# A nanobody against a bacterial TIGR00266 family protein

The nanobody covers a largely hydrophobic surface of this bacterial TIGR00266 family protein. Phenylalanines and leucines project from helices, strands and glycine-rich loops, with lysines and arginines alongside.

Target sequence: MQIELEGNPDFGEARVQLESGEGIRAASGAMNWMQGPISLKARLLGGLGTSLARRVLGGTSLFITEFSADGDSRLALGHAMAGTLVRTTVTSEGLLIAGGAFTACTQGVRLKTRFGGFKAFFSGKGAFFIEAAGEGEVLFGAYGALVEKELDGDLVVDNGHVVAWEHTLDWKLGTAGGLKTTLFSGEGLVMRFSGRGRIWLQTRHLAGTAGWITPFLRG

Starting binder sequence: QLQLVETGGGLVKPGGSLRLSCVVSGFTGKTIDDAWVRQAPGKELEWVSDIDYERNKIYYADSVKGRFTISTDNAKNTLYLQMSSLKPEDTAVYYCARAVEDEEGDRIYWGQGTQVTVSS

Modelled complex:
């Protein structure tokens, strides 16, 4: 299986060459086009429990499509937002990826949802993250430009700007000490990181764009 | 399958107190977070309070801070919400919720709700 990235840094797309018996898993809606004998199987990764949860934000479940090649095949995968597509190797200890940033992973990668807390959940800014661990590769996308940092210490990031981080970093969702300004994304929700490891940030986020557009969206 | 059942709601006068209970059954495993959430008539669901077990921290919504106390009794697998200085604005259906770690990731389970009415 060969994976090539094209269109970076502004419009990243992964081109995947598959042989018979090979497969890749992708977020729902990540497939742009496919060619050749590929079988698809939808899978629910995790999410909300019972009936009451549907009245809050609808579903928060992550759906994964499993692509399996039955012969020489090609597959194009992309992130919904314009920006950089990242390809990186995961280890048994893994990466955490914002749920909306996850694009794809190879078969040796295990995916688990992680819940960021009820305050984040009711803020509407995404409360679920994906832990990707094992042996293989993961693809995730940024909205806008990608900022990669090697952290050794503390970092506070607006929750909407976080894309992914290494397992070695401790993380917490919280507030920016009660701050609520136009410089923060609405509720003042931040992620506080500490420790040593890599972190990937984005220069845009969907909630901010939507908020800017909203005054122009009228009946 | 995990079940949560709320009790302790009722009619109370302004300034009064109530204690809500949430009995959890049918679960063995790791609890991540326990919460109380409410829905006033004609309103959206509102987060009230939670316990973050990984950080061993308790959080409250500004509207209830200083008046409500969340707690748990692990021996009885029961979550509580002690409400005092109740106001008419606290009138709502109160739900408990539990986030748990599952083999495939974290999941949230909800109770059926108990009515609290604060009125003269």
């Amino acid at each position: 299986m060969q994976i090539e990235l094209e269109g970076n840094p502004d419009f990243g797309e992964a081109r995947v060459q598959l042989e018979s018996g090979e497969g890749i898993r992708a977020a729902s809606g990540a497939m742009n086009w496919m060619q050749g004998p590929i079988s698809l199987k939808a899978r629910l990764l995790g999410g909300l429990g019972t009936s009451l949860a549907r009245r809050v934000l609808g579903g928060t479940s992550l759906f994964i499509t499993e692509f399996s090649a039955d012969g020489d095949s090609r597959l194009a995968l992309g992130h919904a937002m314009a920006g950089t597509l990242v390809r990186t190797t995961v280890t048994s200890e893994g990466l955490l990826i914002a749920g909306g940033a996850f694009t794809a992973c190879t078969q040796g990668v295990r995916l688990k949802t992680r819940f960021g807390g009820f305050k984040a959940f009711f803020s509407g800014k995404g409360a679920f993250f994906i832990e990707a661990a094992g042996e293989g590769e993961v693809l995730f996308g940024a909205y806008g430009a990608l900022v990669e940092k090697e952290l050794d210490g503390d970092l506070v990031v607006d929750n909407g700007h976080v894309v992914a981080w290494e397992h070695t970093l401790d993380w917490k969702l919280g507030t920016a000490g009660g701050l609520k300004t136009t410089l923060f994304s609405g509720e003042g929700l931040v992620m506080r990181f500490s420790g040593r490891g890599r972190i990937w940030l984005q220069t845009r986020h969907l909630a901010g764009t939507a908020g800017w557009i909203t005054p122009f969206l009228r009946g | 399958q995990l079940q949560l059942v709320e009790t302790g709601g009722g009619l109370v006068k302004p300034g009064g107190s109530l204690r809500l209970s949430c009995v959890v059954s049918g679960f063995t495993g790791k609890t991540i977070d326990d919460a109380w959430v409410r829905q006033a008539p004609g309103k959206e669901l509102e987060w009230v309070s939670d316990i973050d077990y990984e950080r061993n921290k308790i959080y409250y919504a500004d509207s209830v801070k200083g008046r409500f106390t969340i707690s748990t009794d692990n021996a009885k697998n029961t979550l509580y919400l002690q409400m005092s200085s109740l106001k008419p604005e606290d009138t709502a259906v109160y739900y408990c919720a539990r986030a748990v770690e599952d083999e495939e990731g974290d999941r949230i389970y909800w109770g059926q709700g108990t009515q609290v009415t604060v009125s003269s």

All structures and outcomes here are computed from predicted models of the interface, not measured. Numbering runs sequentially along each chain and follows no antibody scheme. Mutations are always in the binder, and each design is compared with the working design, meaning the best so far.

## The binder loops around target F118 and T113

Design 1. Binder D33 in CDR1 rests against target F118. Binder D106 in CDR3 hydrogen-bonds to target T113 and F115 and forms a salt bridge with R114. What follows from D to S at position 33 and D to Y at position 106?

Result: Computed binding goes down. S33 still touches F118, while Y106 lies against T113, R114 and F115 and hydrogen-bonds to R114. That packing may not repay the lost salt bridge and backbone bonds.

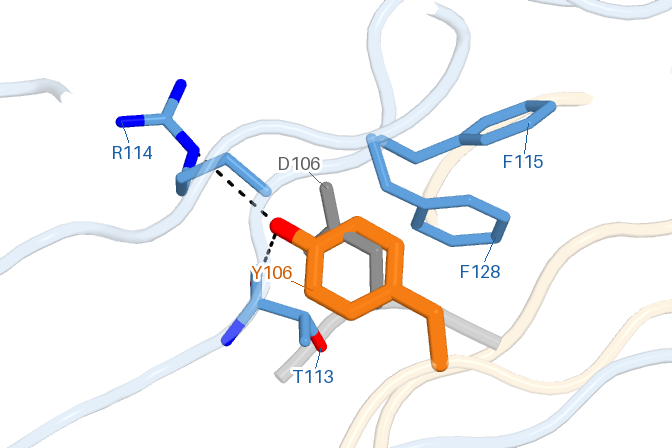
D to Y at position 106 beside target T113, R114, F115 and F128, with the old side chain gray, the new one orange and target residues blue. Throughout, dashed lines are the polar contacts of just the one model drawn; the description keeps to bonds found in a majority of the models.

Design 2. In CDR1, D34 grazes target F118 and A35 sits against it. What do D to V at position 34 and A to M at position 35 do?

Result: Computed binding goes down, and the binder cannot be placed reliably. Methionine may crowd F118, although the two mutations are not separated.

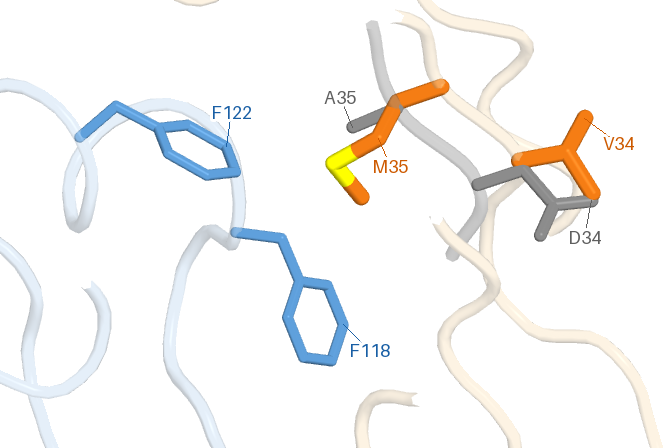
D to V at position 34 and A to M at position 35, with target F118 and F122.

Design 3. D50 in CDR2 contacts target F118, while G105 in CDR3 only brushes target K112 and T113. How does the binder fare with D to K at position 50 and G to A at position 105?

Result: Computed binding goes down sharply. No dependable pose emerges, so contacts cannot explain the loss.

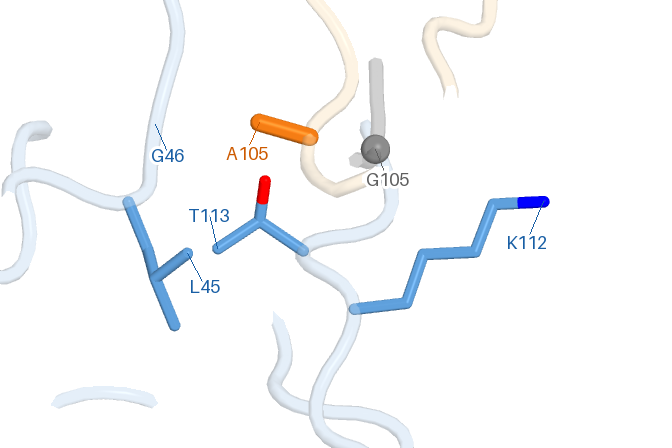
G to A at position 105, near target L45, G46, K112 and T113.

Design 4. Binder A35 meets target F118, and E104 in CDR3 skims target residues including R43 and K112. What happens with A to E at position 35 and E to W at position 104?

Result: Computed binding goes far down, with no trustworthy pose. Burying a charge against F118 is one plausible cost.

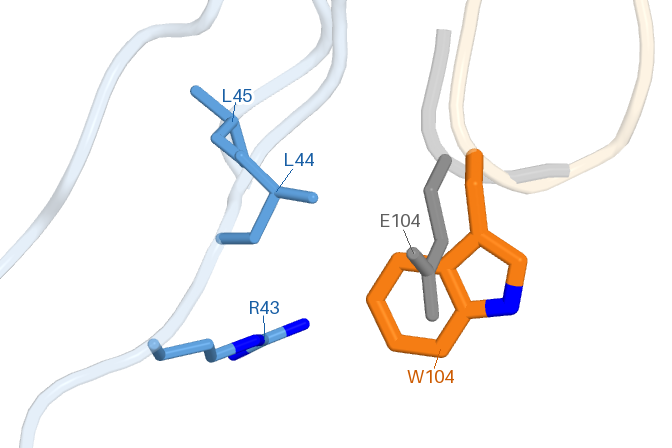
E to W at position 104, laid onto the earlier design's pose, with target R43, L44 and L45.

Design 5. In CDR3, E103 and G105 lightly touch target K112, and G105 also brushes T113. What comes of E to Q at position 103 and G to Y at position 105?

Result: Computed binding goes down. Q103 stays peripheral, Y105 meets target L45, G46 and T113, and salt bridges appear elsewhere. These gains do not explain the decline; perhaps the loop needs glycine's flexibility. The starting sequence remains the working design.

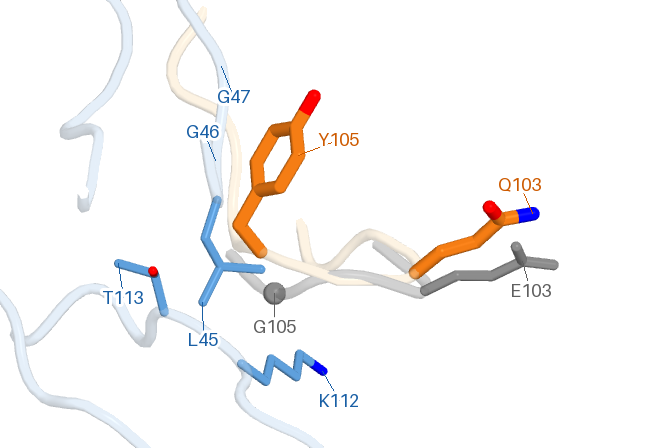
E to Q at position 103 and G to Y at position 105, near target L45, G46, K112 and T113.

## The CDR2 edge and the CDR3 contacts

Design 6. In CDR2, binder R55 lies against target K172, while K57 has no steady partner. What is the effect of R to W at position 55 and K to E at position 57?

Result: Computed binding goes up, and both mutations enter the working design. W55 keeps the contact with K172, and E57 forms a salt bridge to it. Removing two positive charges near a lysine probably helps.

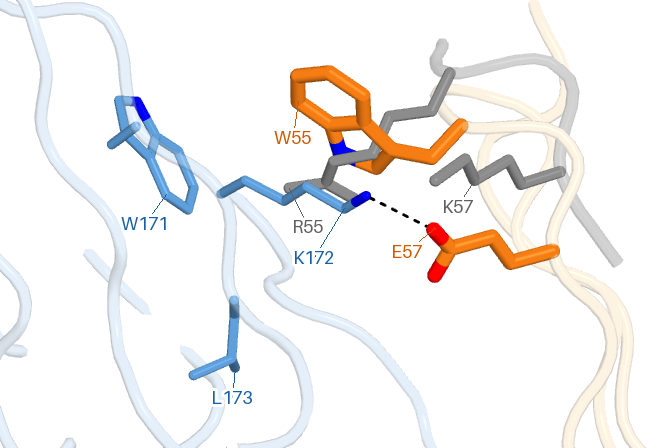
R to W at position 55 and K to E at position 57, with target W171, K172 and L173.

Design 7. Binder D33 still touches target F118, and D106 still bonds to target T113, R114 and F115. In this background, what do D to S at position 33 and D to Y at position 106 do?

Result: Again computed binding goes down. S33 keeps its contact, and Y106 reaches target G46 and F128 but gives up the R114 salt bridge and some backbone bonding, a likely cost.

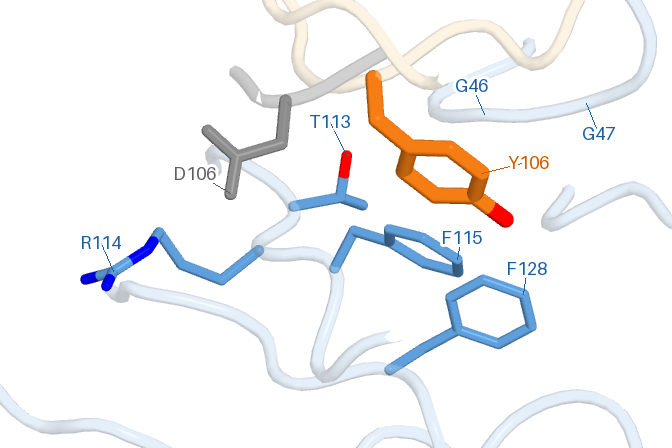
D to Y at position 106, among target G46, T113, R114, F115 and F128.

Design 8. A99 in CDR3 nestles against target F115 and F118, while D106 holds the target strand from T113 to F115. What about A to S at position 99 with D to Y at position 106?

Result: Computed binding goes down steeply. S99 touches the same rings, and Y106 packs broadly without the aspartate's polar bonds. A hydroxyl between phenylalanines may add a penalty for shedding water.

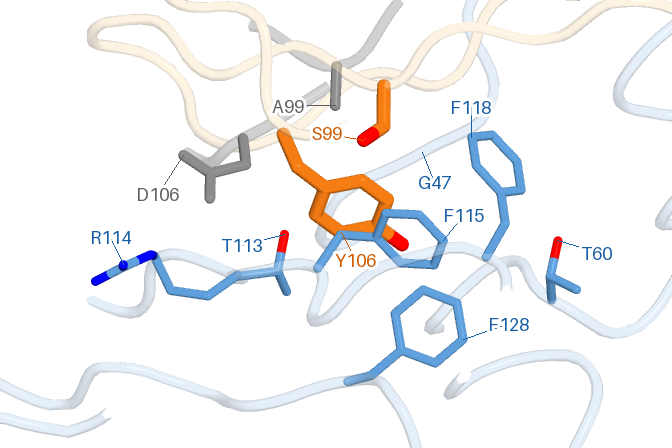
A to S at position 99 and D to Y at position 106, with target T113, R114, F115, F118 and F128.

Design 9. Binder G105 grazes target K112 and T113. I108 in CDR3 contacts target L48, F115 and F118 and shares a backbone hydrogen bond with G47. What follows from G to K at position 105 and I to M at position 108?

Result: Computed binding goes down. K105 meets target G46 and G47, while M108 retains the phenylalanines but loses L48 and the backbone bond. Either a poorer fit or the loss of glycine could be responsible.

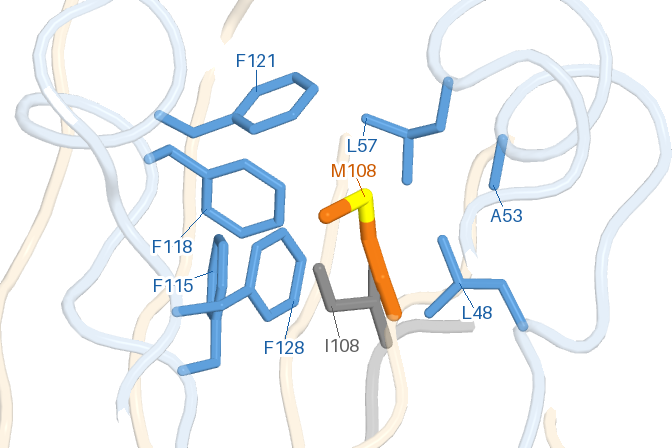
I to M at position 108, beside target L48, F115, F118 and F121.

Design 10. Binder D33 rests on target F118, and W55 on target K172. How do D to S at position 33 and W to I at position 55 compare?

Result: Computed binding stays about level, and the working design is kept. Both new residues retain those contacts, though binder E57 loses its salt bridge. Neither that bridge nor tryptophan seems essential here.

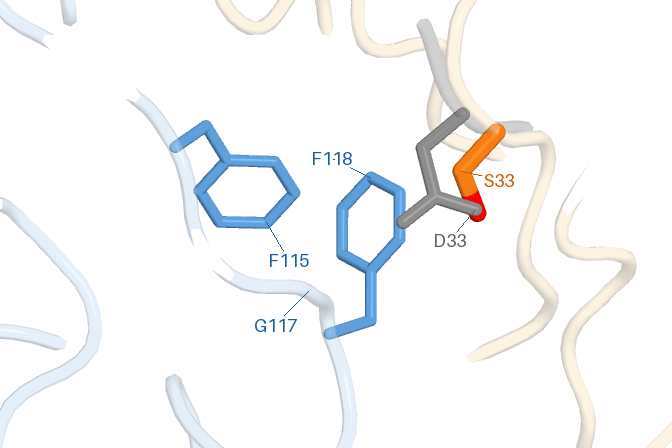
D to S at position 33, with target F115, G117 and F118.

Design 11. Binder E104 skims target R43 and L111 to T113, while D106 bonds to T113, R114 and F115. What happens with E to Q at position 104 and D to W at position 106?

Result: Computed binding goes down. Q104 brushes target L45, and W106 hydrogen-bonds to target G47 and T113 and reaches F128. The salt bridge disappears and binder W110 leaves target F122, suggesting that the large ring shifts the fit.

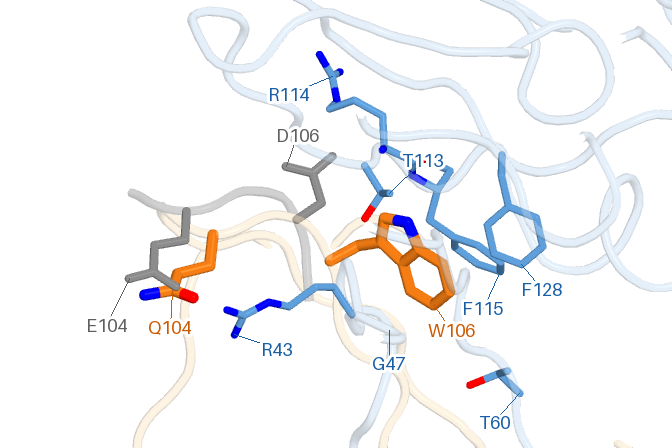
E to Q at position 104 and D to W at position 106, near target R43, G47, T113, R114 and F128.

Design 12. Binder A99 adjoins target F115 and F118, and G105 hardly reaches target K112 and T113. What do A to I at position 99 and G to V at position 105 bring?

Result: Computed binding goes down a long way, and the pose is uncertain. Branched side chains may crowd the rings or restrict the loop.

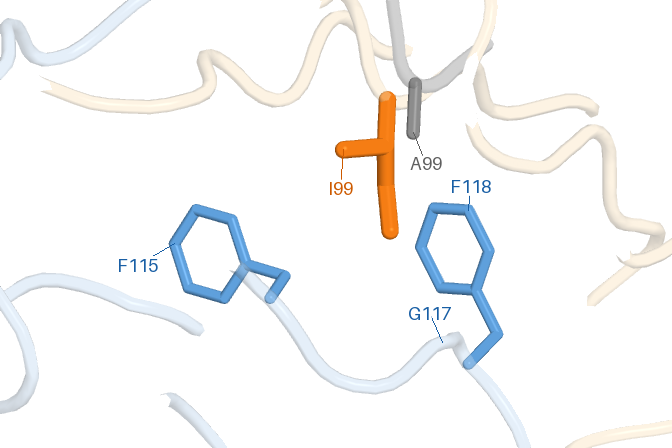
A to I at position 99, beside target F115, G117 and F118.

## Around target F115 and the neighbouring helix

Design 13. E54 in CDR2 has no consistent target contact, while D106 bonds to target T113, R114 and F115. What is the effect of E to R at position 54 with D to Y at position 106?

Result: Computed binding goes up, and both mutations join the working design. R54 hydrogen-bonds to the backbone of target F115 and G116. Y106 covers T113 to F115 and F128, with backbone bonds to G47 and T113. Since the earlier tyrosine designs lose ground, arginine or the pairing probably supplies the gain.

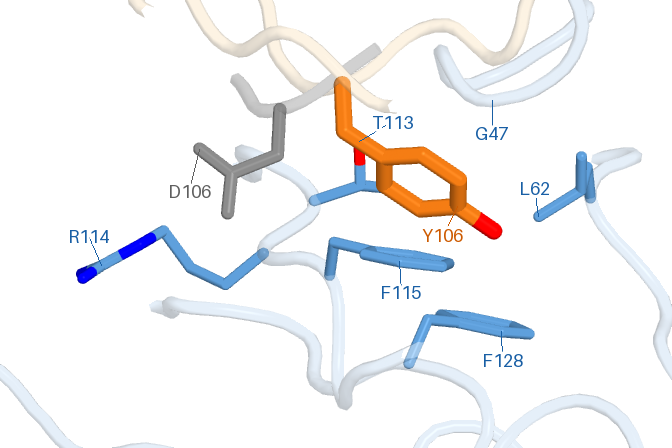
D to Y at position 106, among target G47, T113, R114, F115 and F128.

Design 14. Binder D33 now touches target F115 and F118 and bonds to the F118 backbone, while W55 spans target W171 to L173. What comes of D to A at position 33 and W to R at position 55?

Result: Computed binding goes down sharply. A33 keeps only its packing with F118, and binder R55 merely grazes target G116. The lost contacts probably matter, as may repulsion between binder R54 and target R114, now close together.

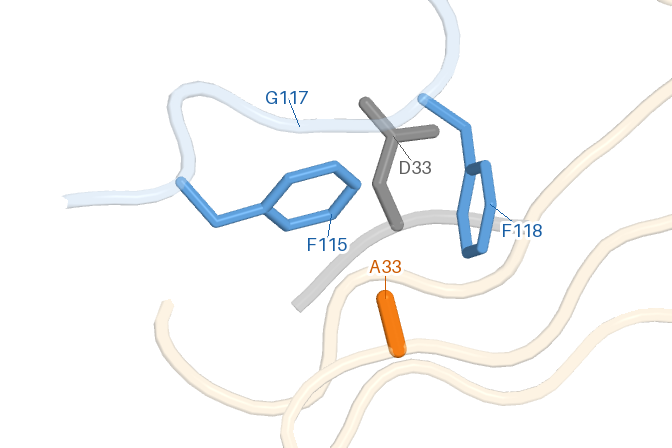
D to A at position 33, with target F115, G117 and F118.

Design 15. Binder E103 brushes target K112, and I108 sits among target F115, F118 and F121. What about E to W at position 103 and I to G at position 108?

Result: Computed binding goes far down. W103 remains peripheral, and G108 only skims target G49 and T50. Removing isoleucine from the aromatic cluster is the likelier cause.

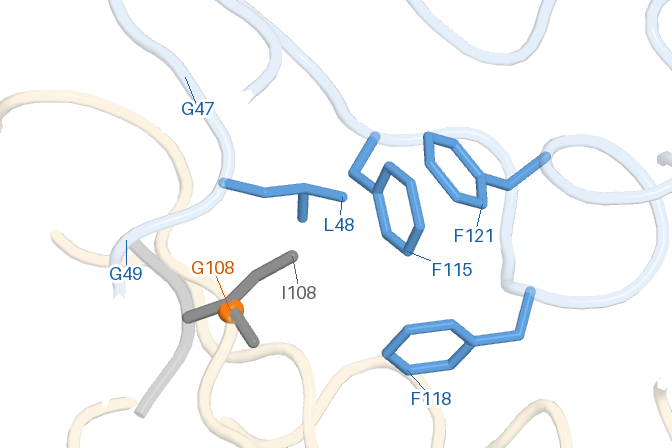
I to G at position 108, near target G49, F115, F118 and F121.

Design 16. Binder R54 bonds to the backbone of target F115 and G116, while E104 grazes target K112. What follows from R to L at position 54 and E to Q at position 104?

Result: Computed binding goes down heavily. Both new residues make only glancing contacts. Leucine's side chain cannot donate hydrogen bonds, which supports a role for arginine without isolating it.

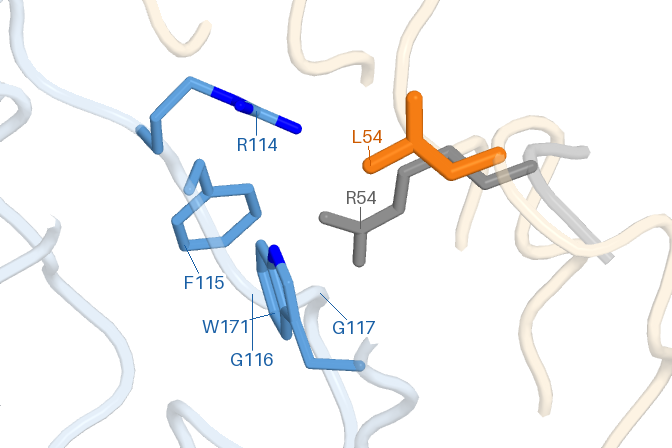
R to L at position 54, beside target R114, F115 and G116.

Design 17. Binder D50 lies against target F118, and E103 lightly touches target K112. How do D to M at position 50 and E to Q at position 103 fare?

Result: Computed binding is essentially unchanged, so neither mutation is kept. Q103 stays marginal, and M50 reaches target F118, K119 and F122. Binder W47 loses F118 and binder L45 loses target V56, perhaps cancelling the gain.

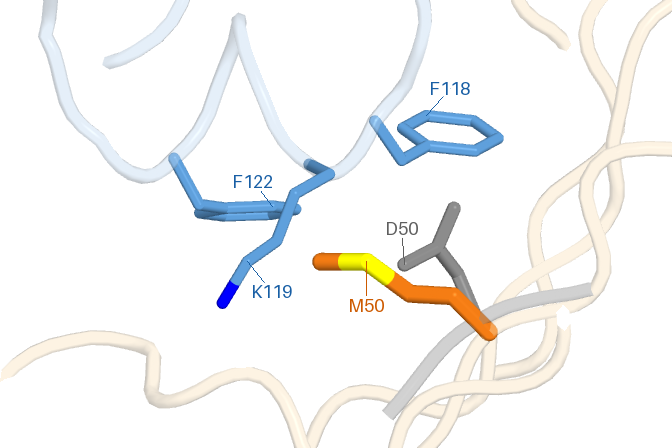
D to M at position 50, with target F118, K119 and F122.

## The whole interface

Design 13 is the best overall, with computed binding far above the start and a moderately confident predicted interface. It carries E to R at position 54, R to W at position 55, K to E at position 57 and D to Y at position 106.

Final binder sequence: QLQLVETGGGLVKPGGSLRLSCVVSGFTGKTIDDAWVRQAPGKELEWVSDIDYRWNEIYYADSVKGRFTISTDNAKNTLYLQMSSLKPEDTAVYYCARAVEDEEGYRIYWGQGTQVTVSS

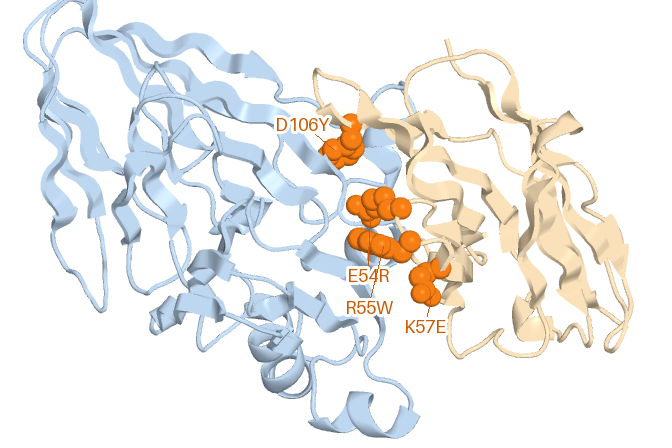
The final complex, with the target pale blue, the binder pale orange and side chains that differ from the start as orange spheres.

The predictions favor a close hydrophobic fit over target F115, F118, F121 and F122. The binder supplies small alanines at 35 and 99 and isoleucine at 108, supported by the unmutated framework residues V37, W47 and W110.

Around that core, they favor arginine at 54 reaching the target backbone, paired with tyrosine at 106. Near target K172, they favor a hydrophobic residue at 55 together with glutamate at 57. Aspartate at 33 adds a bond to the target backbone, and position 50 accepts aspartate or methionine.

Because the mutations come in pairs, individual cautions remain inferences. The predictions argue against larger or polar residues at 35 and 99, positive charge at 50 or 55, replacing glycine at 105, stripping the side chain from 108, and placing an aromatic residue at 106 without arginine at 54.